Interviewer: The target is an ANTAR domain-containing protein from Mycobacterium, with the sequence: MGSTGGSQPMTANRGPAAISSGSNSGRVLDTARGILIALRRCPAETAFDELHNAAQRHRLPVFEIAWALVHLAVEGSTPCRSFVDAQSAARREWGQLFAHAAA

The starting minibinder is: SPNSSRDLWERLFRLFEEFFMFNDRIDRRQEQGEVDIEDLRRLLTITEEIIELLRRLIQMYEERNPILAAIFEDLLDDFQDIREEVREEIEENN

Designer: All structures and binding outcomes here are computed predictions, not laboratory measurements.

Interviewer: How does the first trial, E17A+F79N in the binder, fare?

Designer: It outperforms the starting design in silico and becomes the baseline. In helix 1, Ala17 gives up the glutamate's hydrogen bond to the backbone of target Phe83, but nestles against that residue and target Phe63. In helix 3, Asn79 hydrogen-bonds to target Asn24, which Phe79 only rested against. Each plausibly suits its surroundings, a methyl among aromatics and an amide beside an amide, but neither can be credited alone.

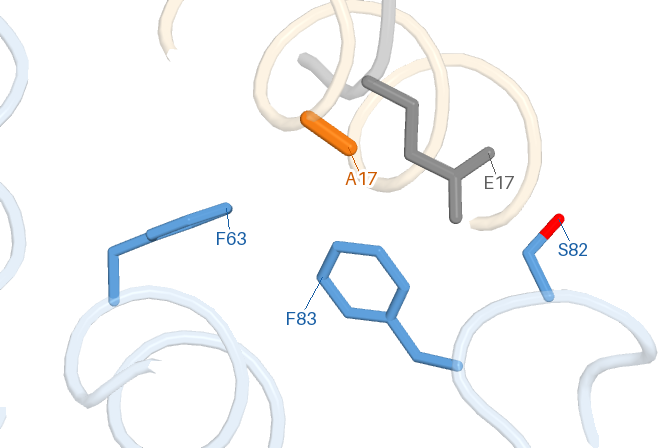
E17A beside target Phe63, Ser82 and Phe83, with the old side chain gray, the new one orange and target residues blue. Throughout, dashed lines are the polar contacts of just the one model drawn; the text goes by what most predictions agree on, which may be fewer bonds.

Interviewer: What about W9F+Y61K?

Designer: That pair underperforms badly in silico. Binder Trp9 lies against target Trp67, Val70, His71, Val74 and Glu75, while binder Tyr61, in helix 2, touches that valine and hydrogen-bonds to that glutamate. The variant has no reliable predicted placement, so I can only infer that reducing the aromatic cover of this patch hurts.

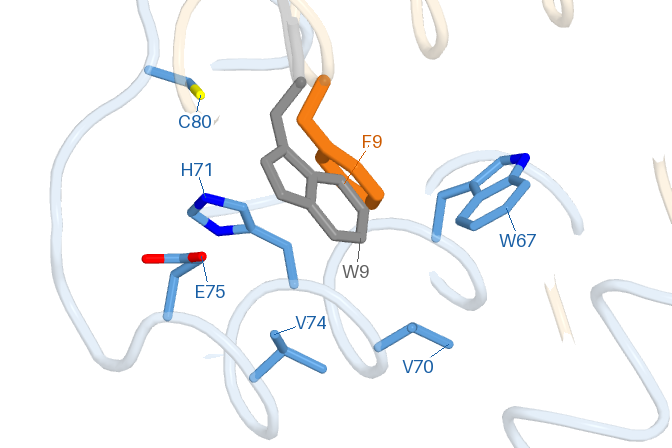
W9F laid onto the earlier design's pose, near target Trp67, Val70, His71 and Val74.

Interviewer: And W9F+F13W?

Designer: In silico, it underperforms by a wide margin. Binder Phe13 sits a helical turn from Trp9, surrounded by target residues including Trp67, His71 and Phe83. With the rings exchanged, no dependable complex emerges, which suggests that their positions matter as well as their total bulk.

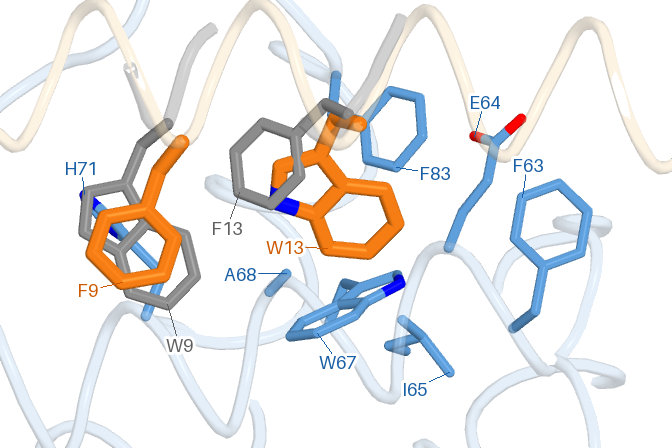
W9F+F13W laid onto the earlier design's pose, near target Trp67, Ala68, His71 and Phe83.

Interviewer: What does D78H+E85V do?

Designer: It greatly underperforms the baseline in silico. In helix 3, Asp78 forms a salt bridge with target Arg27, and Glu85 hydrogen-bonds to target Ser20. Histidine lacks the negative charge, and valine's side chain cannot hydrogen-bond. Either loss could matter, though the new contacts are uncertain.

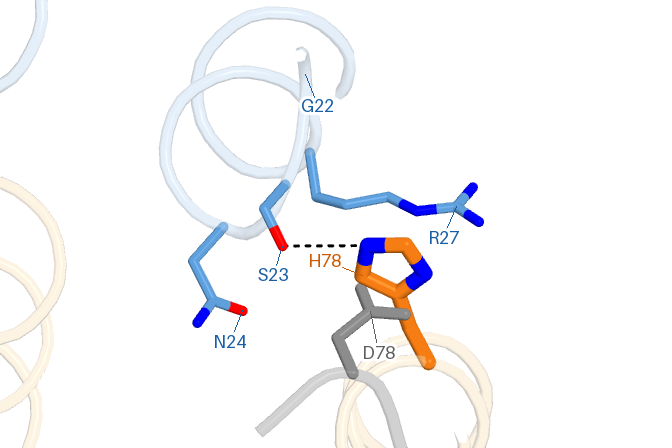
D78H beside target Ser23, Asn24 and Arg27.

Interviewer: How about F19L+I71S+D74S?

Designer: This combination outperforms in silico and is carried forward. Binder Ser71 keeps the isoleucine's contact with target Thr31 and adds a hydrogen bond, a natural fit for a polar neighbor. Binder Leu19 only grazes the target where Phe19 leaned on target Ser21 and Asn24. Binder Ser74 stays against target Arg27 without the aspartate's salt bridge. Elsewhere, binder Asn23 gains a hydrogen bond to target Ser20 as binder Glu85 loses one. The gains may outweigh the losses, but no replacement is isolated.

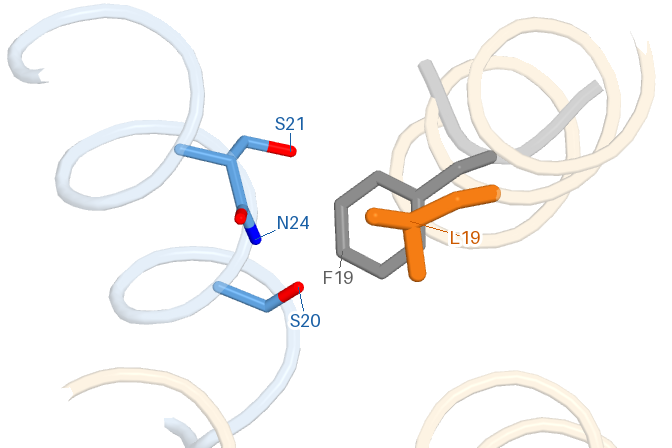
F19L beside target Ser20, Ser21 and Asn24.

Interviewer: What comes of L12Y+S71D+E85K?

Designer: It underperforms sharply in silico. In the baseline, binder Leu12 meets target Trp67, binder Ser71 bonds to target Thr31, and binder Glu85 only brushes target Pro16. Tyrosine might crowd the tryptophan, or aspartate might be costly to bury, but the predicted arrangement is too uncertain to tell.

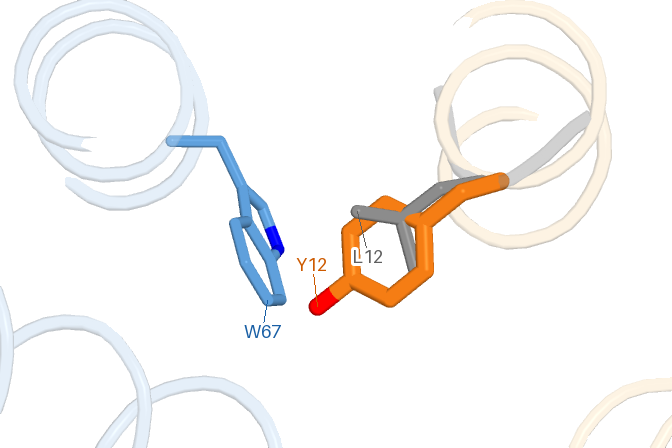
L12Y laid onto the earlier design's pose, beside target Trp67.

Interviewer: And I82V alone?

Designer: The variant underperforms heavily in silico. Ile82, in the binder's helix 3, rests against target Ser20. Valine is just one carbon smaller, yet the binder no longer docks convincingly. A close fit may matter here, although this contact hardly explains so large a drop.

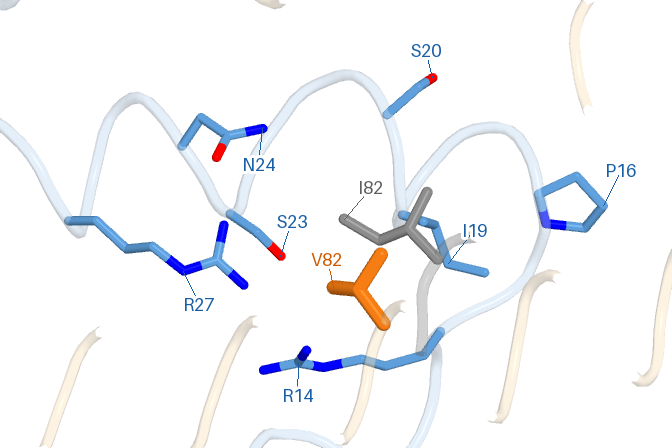
I82V near target Pro16, Ile19, Ser20 and Ser23.

Interviewer: What does W9F do by itself?

Designer: It underperforms severely in silico. Binder Trp9 here spans target Trp67, Val70, His71 and Glu75, and phenylalanine leaves the complex unresolved. This replacement is therefore harmful on its own, probably because a single ring cannot cover what the broader indole does.

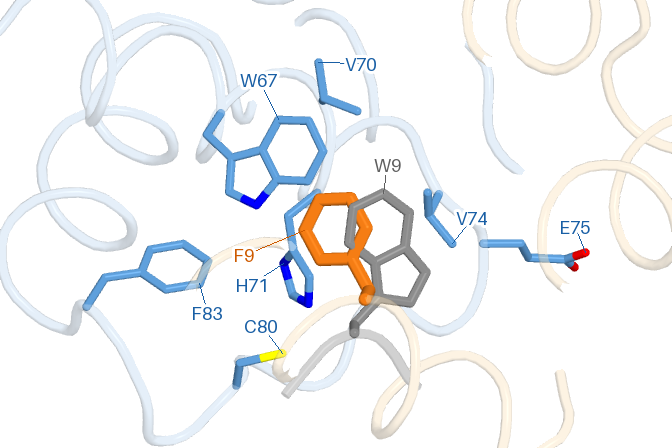
W9F near target Trp67, Val70, His71 and Glu75.

Interviewer: How does R6A+F20L+I82V compare?

Designer: It underperforms in silico, far below the baseline. Binder Phe20 reaches target Ser21, Asn24, Ser25 and Phe63, whereas leucine retains only Phe63. Binder position 6 stays peripheral, and Val82 touches target Ile19 and Ser20. Losing the ring may hurt, but I82V already causes a large drop alone.

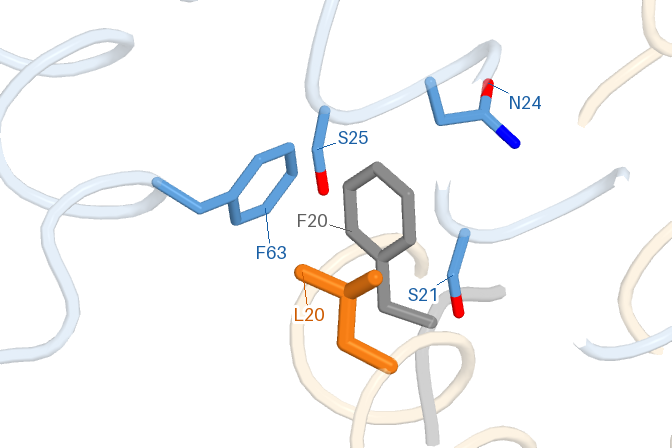
F20L beside target Ser21, Asn24, Ser25 and Phe63.

Interviewer: What about A17L+R64E+E89D?

Designer: In silico, the set strongly underperforms. Binder Ala17 fits against target Phe83, where leucine may be too bulky. Binder Arg64, in helix 2, forms a salt bridge with target Glu75, which glutamate would be expected to repel. Binder Glu89 reaches target Pro16, and aspartate is shorter. Without a trustworthy structure, these remain possibilities.

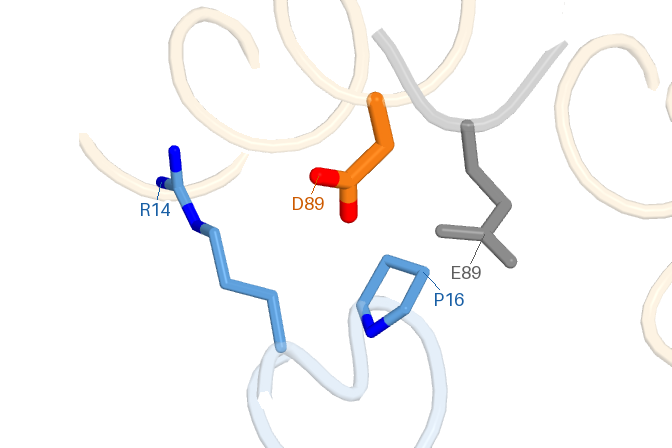
E89D beside target Arg14 and Pro16.

Interviewer: And W9F+R14T+L43F?

Designer: That design underperforms markedly in silico, with no clear docking position. Binder Arg14 only skims target Ser82 in the baseline, and binder Leu43 contacts target Ala17 from helix 2. Removing the binder's Trp9 could account for the result, so little is learned about the other replacements.

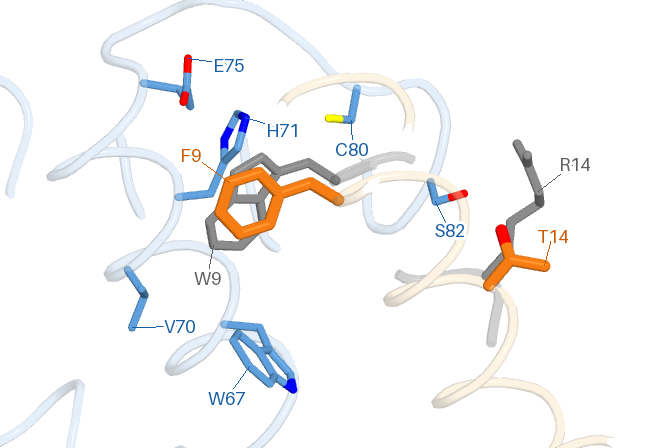
W9F+R14T laid onto the earlier design's pose, near target Trp67, His71, Cys80 and Ser82.

Interviewer: What happens with F16Y+F72Y?

Designer: Together they underperform by a long way in silico. Both binder phenylalanines lie against target Trp67, and Phe16 also meets target Asn24. Tyrosine adds a hydroxyl that needs room and a hydrogen-bond partner. These sites may offer neither, though the variant cannot be placed reliably.

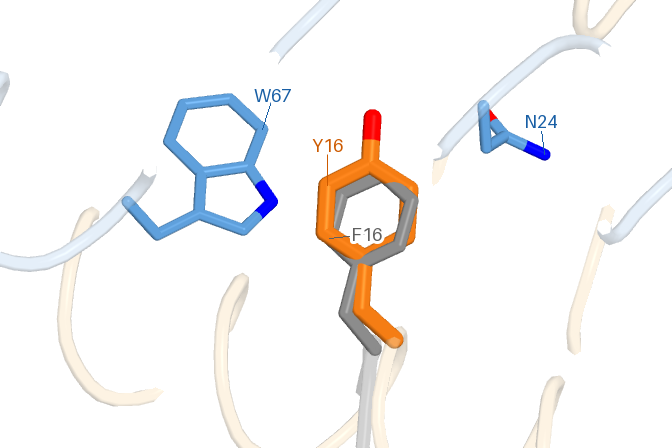
F16Y laid onto the earlier design's pose, beside target Asn24 and Trp67.

Interviewer: How does R14E fare?

Designer: It outperforms by a wide margin in silico and becomes the baseline. Where arginine made only glancing contact, binder Glu14 settles against the target's loop at Cys80, Arg81 and Ser82. It hydrogen-bonds to the backbone of the latter two and to the serine side chain. A carboxylate is a good acceptor for backbone amides and hydroxyls, which probably explains the gain. Nearby, binder Glu10 releases target Arg81, and binder Trp9 gains a hydrogen bond to target His71.

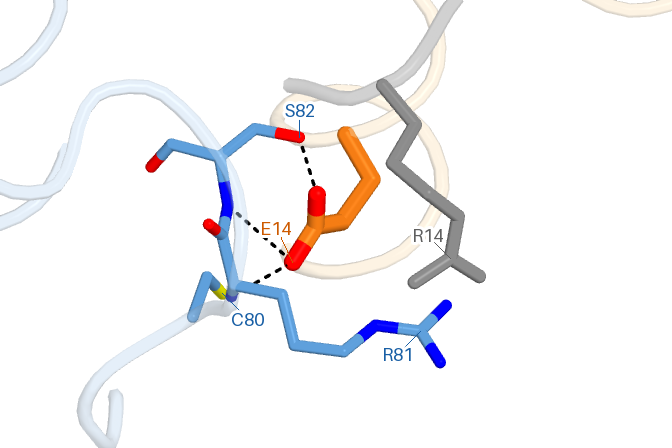
R14E beside target Cys80, Arg81 and Ser82.

Interviewer: What does W9F do on this baseline?

Designer: It underperforms steeply in silico. Binder Phe9 still touches target Trp67, Val70, His71 and Val74, and makes a backbone hydrogen bond to Trp67, but the bond to His71 is gone. That is unlikely to be the whole reason, since W9F also hurts on the earlier baseline, which lacks that bond. The indole's size and shape probably matter too.

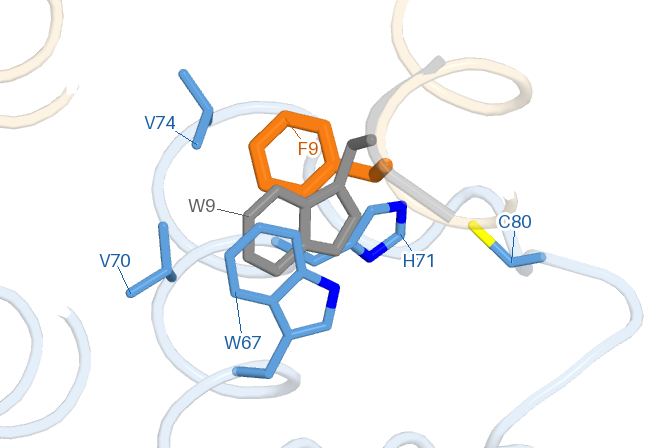
W9F with the old binder laid onto the new pose, near target Trp67, Val70, His71 and Val74.

Interviewer: And W9F+Y61K+I67F?

Designer: In silico, it underperforms badly. Binder Phe9 keeps only target Val74 from the tryptophan's patch, and binder Lys61 loses the tyrosine's faint touch on that valine. Binder Phe67 reaches target Asp30, Thr31 and Gly34, where isoleucine had no consistent contact. That added surface apparently cannot make up for the losses.

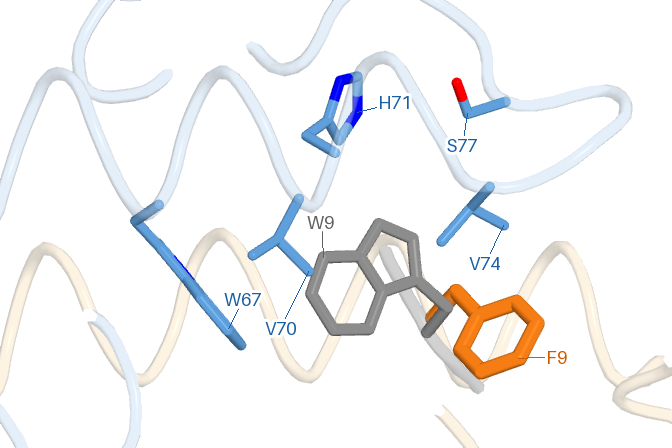
W9F near target Trp67, His71, Val74 and Ser77.

Interviewer: What about F13S+F16Y+S71V?

Designer: This trial greatly underperforms in silico. Binder Phe13 and Phe16 both press against target Trp67 and Phe83, at the heart of the interface. Serine would probably leave a cavity there, and tyrosine may bury a hydroxyl. Binder Val71 also lacks serine's hydroxyl for bonding to target Thr31. No credible complex is predicted, and the effects cannot be separated.

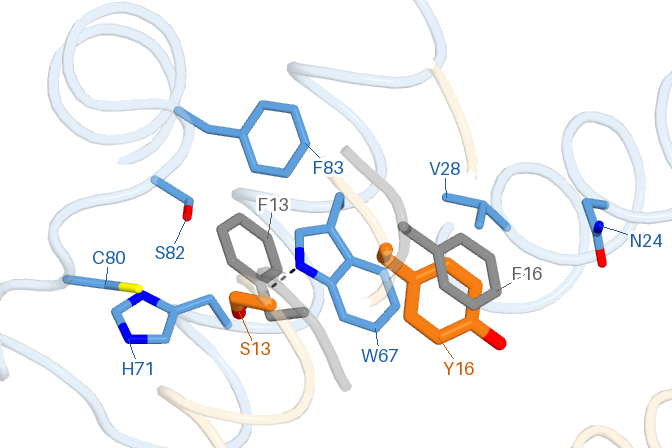
F13S+F16Y among target Asn24, Val28, Trp67, His71 and Phe83.

Interviewer: How does W9F+F16Y do?

Designer: The pair underperforms heavily in silico. Binder Trp9 and Phe16 share target Trp67, and Phe16 extends to target Val28, Phe63 and Phe83, a largely nonpolar setting. The new geometry is uncertain, and W9F alone could explain the decline.

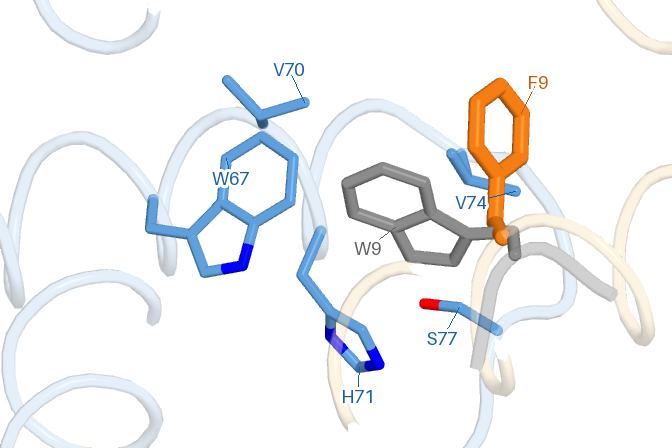
W9F near target Trp67, Val70, His71 and Val74.

Interviewer: And F13S+F16Y+D27E?

Designer: It underperforms severely in silico, again without a settled placement. The same aromatic cluster is altered, while binder Asp27, which touches target Ala18, is lengthened with its charge intact. I suspect the aromatic replacements more, but cannot clear D27E.

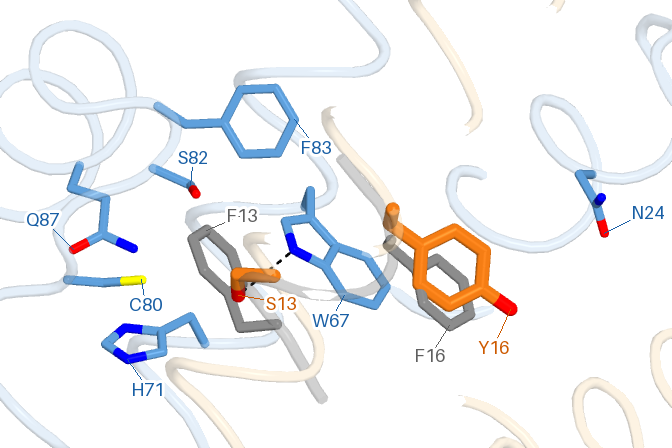
F13S+F16Y among target Trp67, His71, Phe83 and Gln87.

Interviewer: Which design is best overall?

Designer: The one carrying R14E+E17A+F19L+I71S+D74S+F79N. It far outperforms the start in silico, and its interface is predicted with confidence. Its sequence is: SPNSSRDLWERLFELFAELFMFNDRIDRRQEQGEVDIEDLRRLLTITEEIIELLRRLIQMYEERNPILAASFESLLDDNQDIREEVREEIEENN

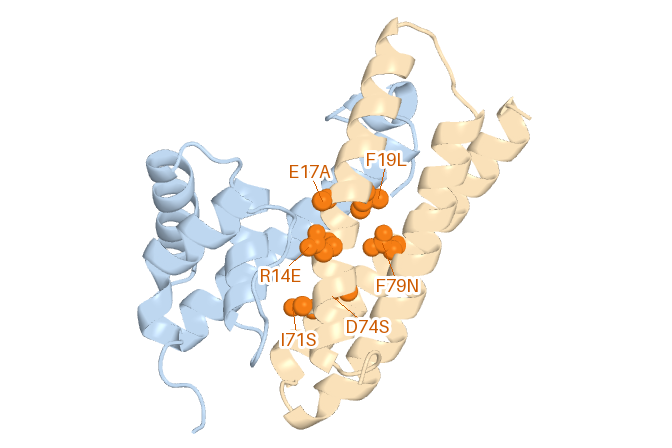
The whole final complex, with the target pale blue, the binder pale orange and side chains that differ from the start as orange spheres.

Interviewer: So what does this target want from a binder?

Designer: The predictions favor an aromatic stripe along the binder's helix 1: Trp9, Phe13 and Phe16 around target Trp67, then Phe20 against target Phe63. They also favor binder Glu14 accepting hydrogen bonds from the target's Arg81 and Ser82, and binder Ile82 against target Ser20. Trp9, Glu14 and Ile82 have the firmest support, because single replacements isolate them.

With less certainty, they favor a small binder residue at 17 beside target Phe83, and polar partners along helix 3: Ser71 for target Thr31, Asp78 for target Arg27 and Asn79 for target Asn24. They argue against shrinking binder positions 9 or 82, or keeping arginine at 14. Replacing binder Phe13 or Phe20, adding a hydroxyl at 16 and removing the charge at 78 also look unfavorable, though only in combination with other changes have those been assessed.